Designing a nanobody against a DUF721 domain-containing protein

The surface this nanobody covers is mostly helical, with a patch of hydrophobic side chains among polar and charged ones. It belongs to a DUF721 domain-containing protein from Bacteroidota. All structures and binding effects described here are computed, and none is measured.

The target sequence: MRRNKTITLGEALSDLIREYRLGPGLKEATVIGIWESIAGKVITARTKKTYLKDGVLHIYLTSSVVRNELMMLRESLKAQINSRAGEEVIREIMLH

The starting nanobody: QVQLQESGGGLVQAGGSLRLTCALSERDLSIATLGWFRQPPGKEREFVASLLTSSGSTHYTDSVKGRFTISRDNAENTLYLQMNSLKTEDTAVYYCAATRIAGATSAELYQYWGQGTQVTVSS

Here is the predicted structure of the unmutated complex.
Amino acid sequence: MRRNKTITLGEALSDLIREYRLGPGLKEATVIGIWESIAGKVITARTKKTYLKDGVLHIYLTSSVVRNELMMLRESLKAQINSRAGEEVIREIMLH
Amino acid sequence: QVQLQESGGGLVQAGGSLRLTCALSERDLSIATLGWFRQPPGKEREFVASLLTSSGSTHYTDSVKGRFTISRDNAENTLYLQMNSLKTEDTAVYYCAATRIAGATSAELYQYWGQGTQVTVSS
Repeated sequence: MRRNKTITLGEALSDLIREYRLGPGLKEATVIGIWESIAGKVITARTKKTYLKDGVLHIYLTSSVVRNELMMLRESLKAQINSRAGEEVIREIMLH
Repeated sequence: QVQLQESGGGLVQAGGSLRLTCALSERDLSIATLGWFRQPPGKEREFVASLLTSSGSTHYTDSVKGRFTISRDNAENTLYLQMNSLKTEDTAVYYCAATRIAGATSAELYQYWGQGTQVTVSS
């Protein structure tokens, strides 16, 4: 008798996204949604645009003060985003 | 949405001690940093102390190091600021704050705020 592998809900969702090759837009929307949830309304209001390309999350901010403060936290933010996603969805954050 | 409520402010003589308490209305696991800010009379709000929810690591502004201690009671969902060796320049409205951004020390990165509690240090 064979035993089935048990996986968590988070693992199942990640596997589904990869297996169906849901387009780059869905992965991008997921990553941006996580970022916006972490950043909150105030920082999102100061954001011109955000996109994911080649594993790099690009964030364009209208405030140089906010941009500089977030720059100091880049590695922590990357870890937060990947942790919420349950896998490494970004390898780098670029603040502009 | 989490709400923050400060208490424990008041009038105290220089050299004295006071403990501020901040009750959080609910446990929000997305909150990564808890902090205390203060606004002295006629001045802008300034950072005092922060605590990472993941590790318990703390950070303090230079003027309060060795005198103030930030701490958290996870079971009571409460943040504290123990203030010792108080000086007249510590007079301010003290604010409890929270953010989903780990390691934040700037008020612009904090997303949830209490209404503040007055601390007055007399000579």

Residues are numbered sequentially along each chain, not by an antibody scheme. At the start, the binder's CDR3 loop makes most of the contacts, lying across the target's I38, A39, I43 and L70 and hydrogen bonding to its E69 and Q80. CDR1 reaches the target's R84. Each trial makes substitutions in the binder's best version so far, called the working design.

Trial 1. In the S30Q + I101P + L109H variant, the predicted interaction with the target is greatly weakened. No reliable pose emerges. In the working design, S30 makes a backbone hydrogen bond to the target's R84, I101 rests on its I38 and A39, and L109 on its I43 and L70. Stiffening the loop with proline or putting polar histidine on that oily patch could each be costly.

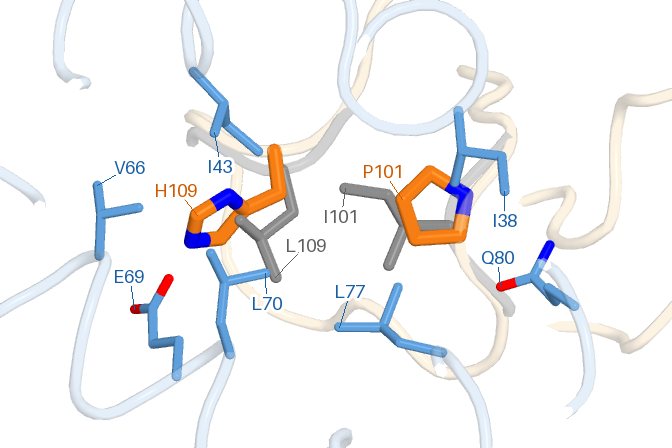
L109H and I101P laid onto the earlier pose near the target's I38, I43 and L70, with old side chains gray, new ones orange and target residues blue. In every panel, a dashed line is a polar contact in that particular model; the text goes by what most predictions agree on, which may be fewer bonds.

Trial 2. Benchmarked against the working design, I101V + A102R + L109H ranks far lower for predicted binding. Again the binder cannot be placed with confidence. Valine shortens a hydrophobic side chain, and bulky arginine replaces an alanine that sits against the target's Q80. L109H recurs, which makes it a suspect, but it is never tested alone.

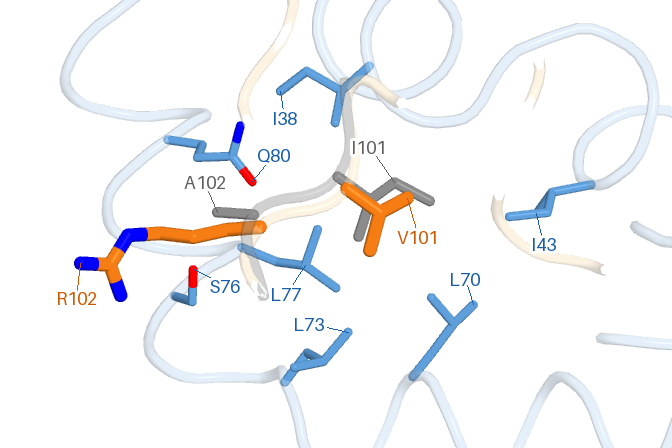
I101V and A102R laid onto the earlier pose near the target's I38, L77 and Q80.

Trial 3. The short version for S30F + I101D + S106V: much worse binding is predicted. There is no dependable pose to inspect. Aspartate would bring a charge to the target's I38 and A39, valine lacks the hydroxyl that S106 offers the target's E69, and phenylalanine adds bulk near its R84. Their effects cannot be separated.

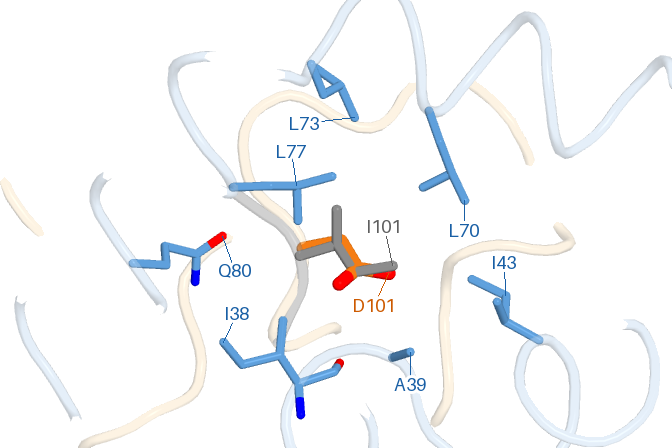
I101D laid onto the earlier pose among the target's I38, A39 and I43.

Trial 4. With A102S + G103Y + A107P, the modelled interaction is strengthened. S102 keeps alanine's packing and backbone hydrogen bond with the target's Q80. Where G103 only grazed the target's L73, tyrosine lies against its S76. Position 107 has no lasting contact before or after, though proline may steady the loop. The credit belongs to the set, and all three enter the working design.

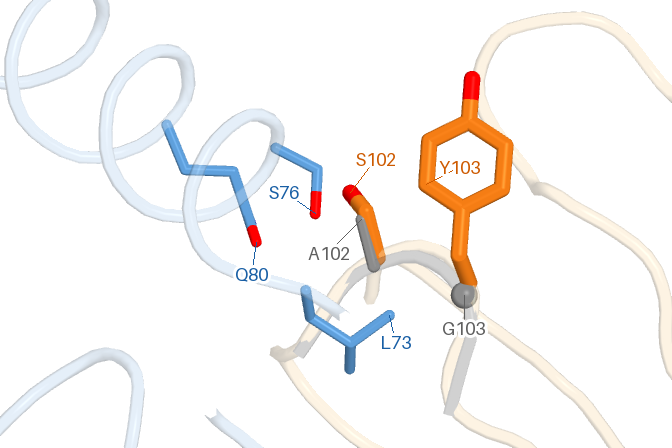
A102S and G103Y beside the target's L73, S76 and Q80.

Trial 5. Set against the new working design, Q111E ranks about equally for predicted binding. Q111 hydrogen bonds to the target's backbone at I38 and A39 and touches its G40, while glutamate merely brushes its G40, K41 and V42. Losing those bonds costs surprisingly little, perhaps because the positive K41 offers some compensation. Glutamine stays.

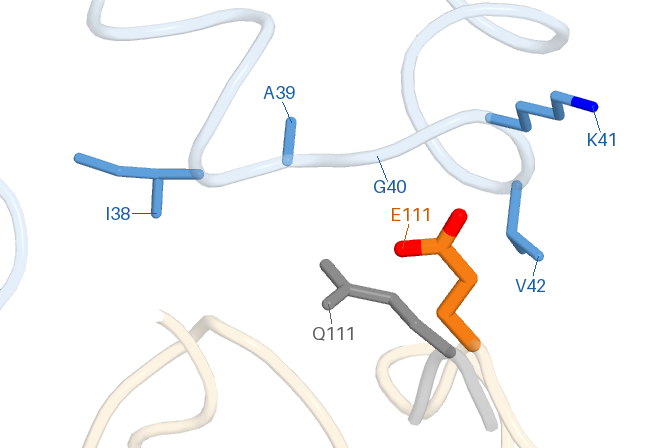
Q111E beside the target's I38, A39, G40 and K41.

Trial 6. For D28T + P107A + Q111R, the forecast is much worse binding. No trustworthy pose is found. Neither D28 nor P107 has a steady target contact to lose, so any effect there is probably indirect. Arginine at 111 could crowd the target's backbone or be repelled by its K41, but the cause remains open.

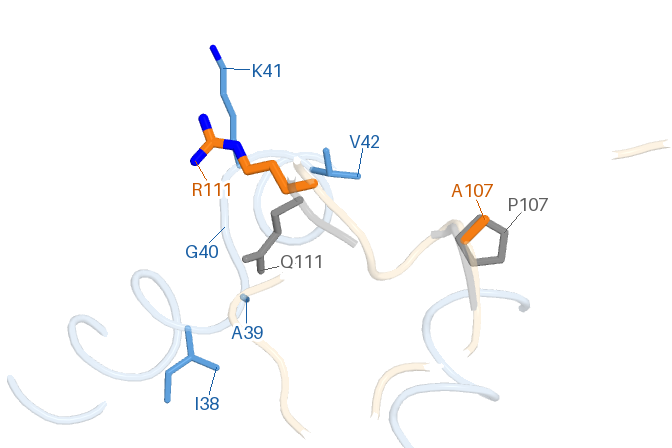
Q111R and P107A, with the target's stretch from I38 to V42.

Trial 7. In the S55T variant, the predicted interaction is essentially preserved. This CDR2 position makes no sustained contact as serine or threonine, so the extra methyl group probably has nothing to engage. The working design keeps serine.

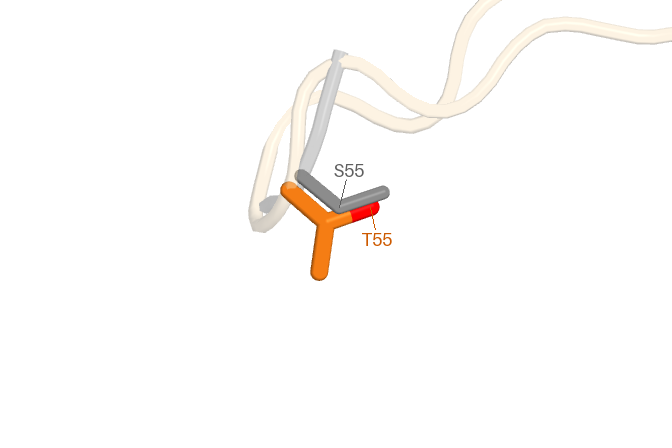
S55T, with no target residue close enough to draw.

Trial 8. Compared with the working design, Y103D ranks lower for predicted binding. Aspartate trades the ring's packing against the target's S76 for a hydrogen bond to the same residue. Broad contact seems to be worth more here than a bond from a small charged group, which must shed water to make it. Tyrosine stays.

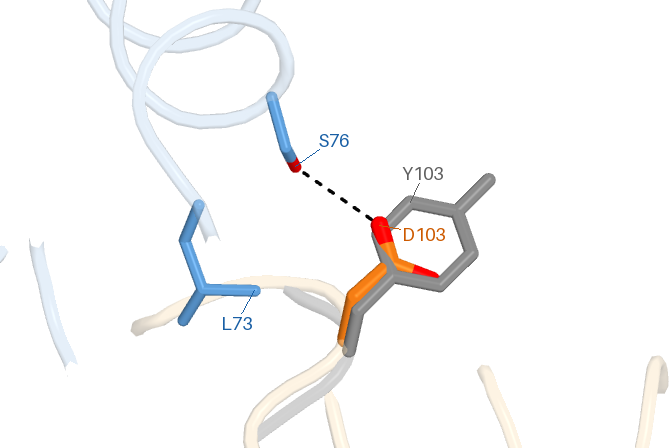
Y103D next to the target's L73 and S76.

Trial 9. The short version for R100A + I101L + S106N: weaker predicted binding. Alanine keeps the contacts with the target's I38 and Q80 but loses arginine's hydrogen bond to its S37 backbone. L101 exchanges the target's A39 for I43 and L70 while staying on I38, and N106 touches its E69 as serine did. The binder's Q111 also loses its bonds to the target's backbone, so the wider hydrophobic reach apparently fails to cover the losses.

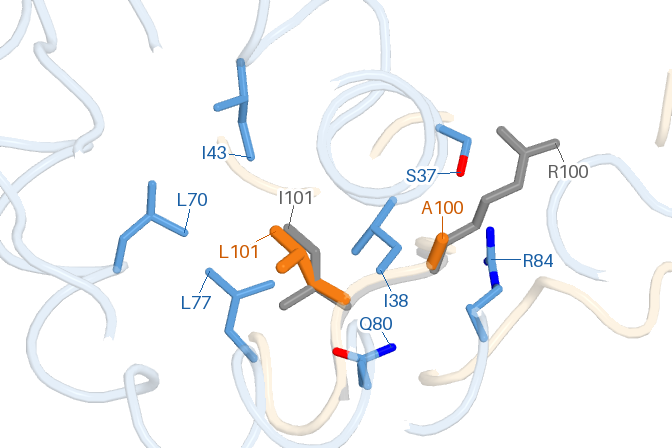
I101L and R100A near the target's S37, I38, I43 and L70.

Trial 10. In the S30H variant, the computed interaction grows stronger. Serine by now makes only glancing contact with the target's R84, whereas histidine packs against it. A flat, mostly neutral ring is a plausible partner for arginine's flat, charged tip. The binder's R100 also gains a hydrogen bond to the target's S37 side chain. H30 is carried forward.

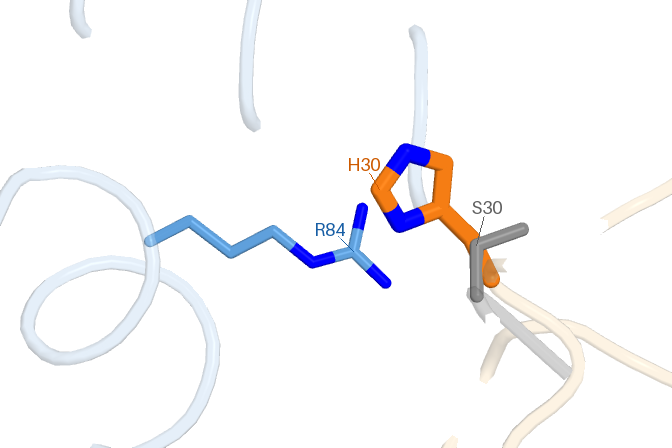
S30H beside the target's R84.

Trial 11. Benchmarked against this working design, H30R + R100Q + S102P ranks far lower for predicted binding. R30 still touches the target's R84 but puts two positive charges together. Q100 gains a hydrogen bond to that arginine and loses the one to the target's S37 side chain. Proline, with neither a backbone NH nor a hydroxyl, gives up the hydrogen bonds S102 makes to the target's Q80. Repulsion and lost bonds are both plausible causes, and small contact gains elsewhere do not rescue the variant.

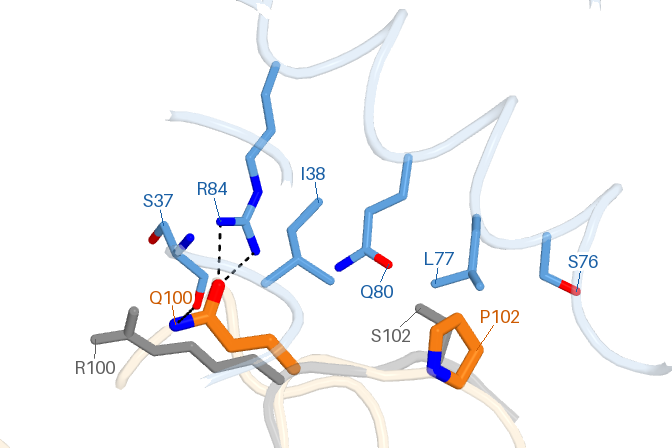
R100Q and S102P near the target's S37, Q80 and R84.

Trial 12. For A104N, the prediction is much worse binding. Alanine and asparagine both just skim the target's L73, and the binder's L109 even gains contact with the target's I43. The contacts do not explain the drop.

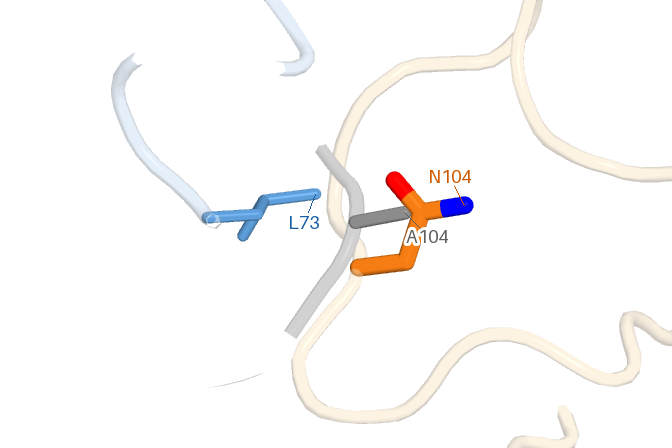
A104N near the target's L73.

Trial 13. In the A32L variant, the predicted interaction is greatly weakened. Alanine in CDR1 hardly reaches the target's Q80, while leucine presses against it, and the binder's S102 loses its side-chain hydrogen bond to that glutamine. The added bulk may disturb a polar contact that is already well arranged.

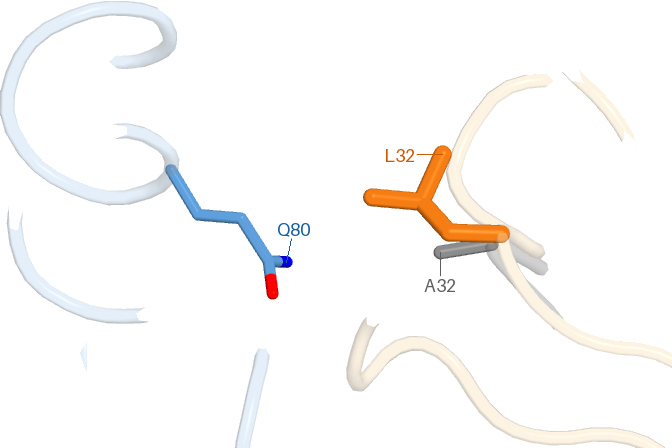
A32L beside the target's Q80.

Trial 14. Against the working design, A32V ranks lower for predicted binding. Like alanine, valine scarcely meets the target's Q80, so the contacts show no clear cause. Taken with leucine's larger penalty, the result suggests that position 32 has little room to spare. Alanine stays.

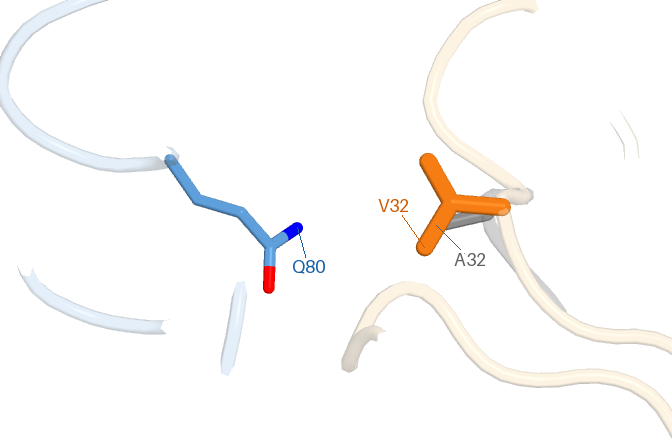
A32V beside the target's Q80.

Trial 15. The short version for R100G + S106R + L109F: far poorer binding is expected. Phenylalanine extends leucine's contact with the target's E69 and L70 to its I43, V66 and L73. R106 touches the target's E69 without forming a salt bridge. Glycine keeps the backbone bond to the target's Q80 but loses arginine's hold on its S37 and I38, and the binder's Q111 loses its bond to the target's A39. As in trial 9, extra hydrophobic contact does not appear to offset the accompanying changes.

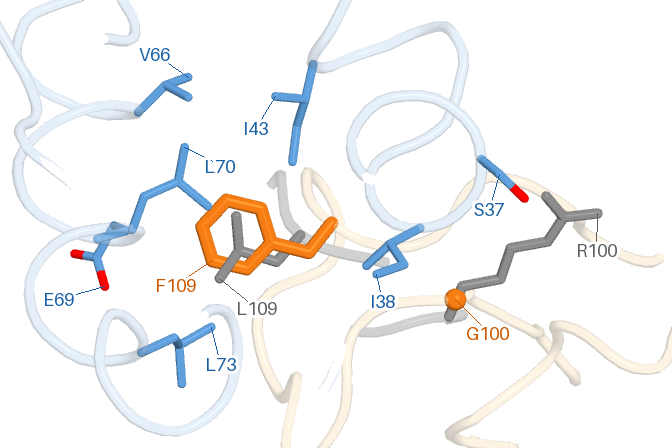
L109F and R100G near the target's S37, I38, E69 and L70.

Trial 16. With I101P + S102I + Y103F, the modelled interaction is much weaker. The complex has no convincing pose. Proline replaces the isoleucine lying on the target's I38, I102 lacks the hydroxyl that bonds to its Q80, and F103 removes the hydroxyl from the ring on its S76. Both variants containing I101P fare badly, though neither isolates it.

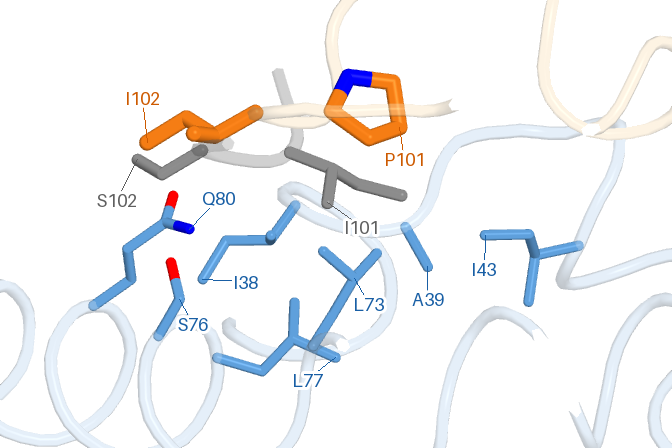
I101P and S102I near the target's I38, L77 and Q80.

Trial 17. Benchmarked against the working design, E108R ranks higher for predicted binding. Glutamate rests on the target's V65, and in the starting design it sat close to the like-charged E69. Arginine keeps the V65 contact, packs against E69 and forms a salt bridge with it. Matching the target's negative charge is the likely benefit, and R108 is kept.

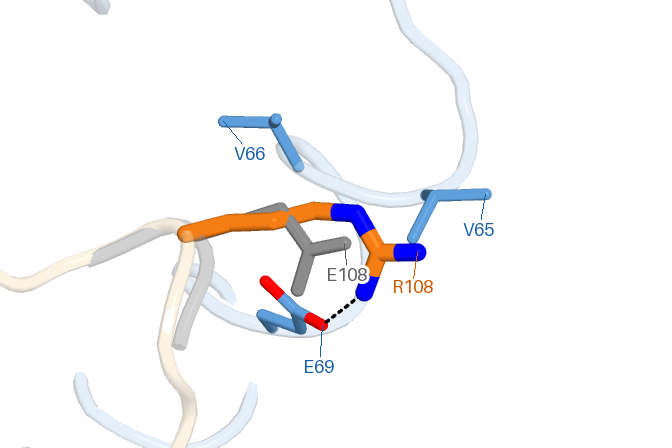
E108R beside the target's V65, V66 and E69.

The best design overall carries S30H + A102S + G103Y + A107P + E108R. It ranks far above the start for predicted binding, and its modelled interface is confident.

The final sequence: QVQLQESGGGLVQAGGSLRLTCALSERDLHIATLGWFRQPPGKEREFVASLLTSSGSTHYTDSVKGRFTISRDNAENTLYLQMNSLKTEDTAVYYCAATRISYATSPRLYQYWGQGTQVTVSS

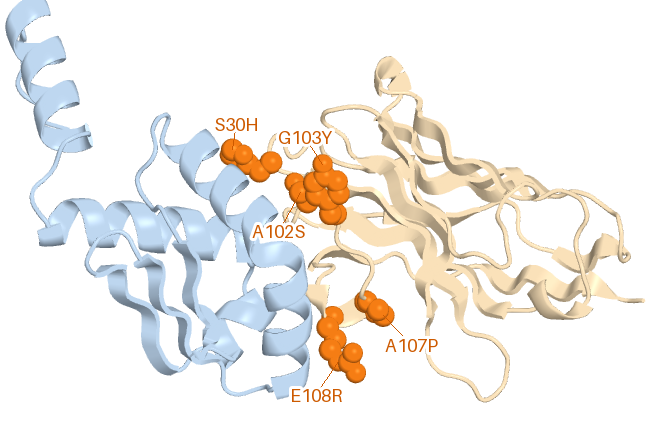
The whole final complex, with the target pale blue, the binder pale orange and side chains that differ from the start as orange spheres.

The predictions favor a binder whose CDR3 covers the target's hydrophobic patch and answers the polar residues around it. The best single-substitution evidence supports histidine at 30 against the target's R84, tyrosine at 103 on its S76, and a positive side chain at 108 for its E69. The final model also has the binder's R100 holding the target's S37, I38 and Q80, and hydrophobic I101 and L109 covering its I38, A39 and L70. Small hydroxyl-bearing side chains at 102 and 106 bond to the target's Q80 and E69. These positions change only in groups, so their individual needs are less certain. Q111 bonds to the target's backbone, although glutamate does about as well.

The predictions disfavor larger side chains at the binder's 32, asparagine at 104 and aspartate at 103. More tentatively, they argue against removing R100, proline at 101 or 102, polar groups on the hydrophobic patch, and a positive charge at 30 facing the target's R84.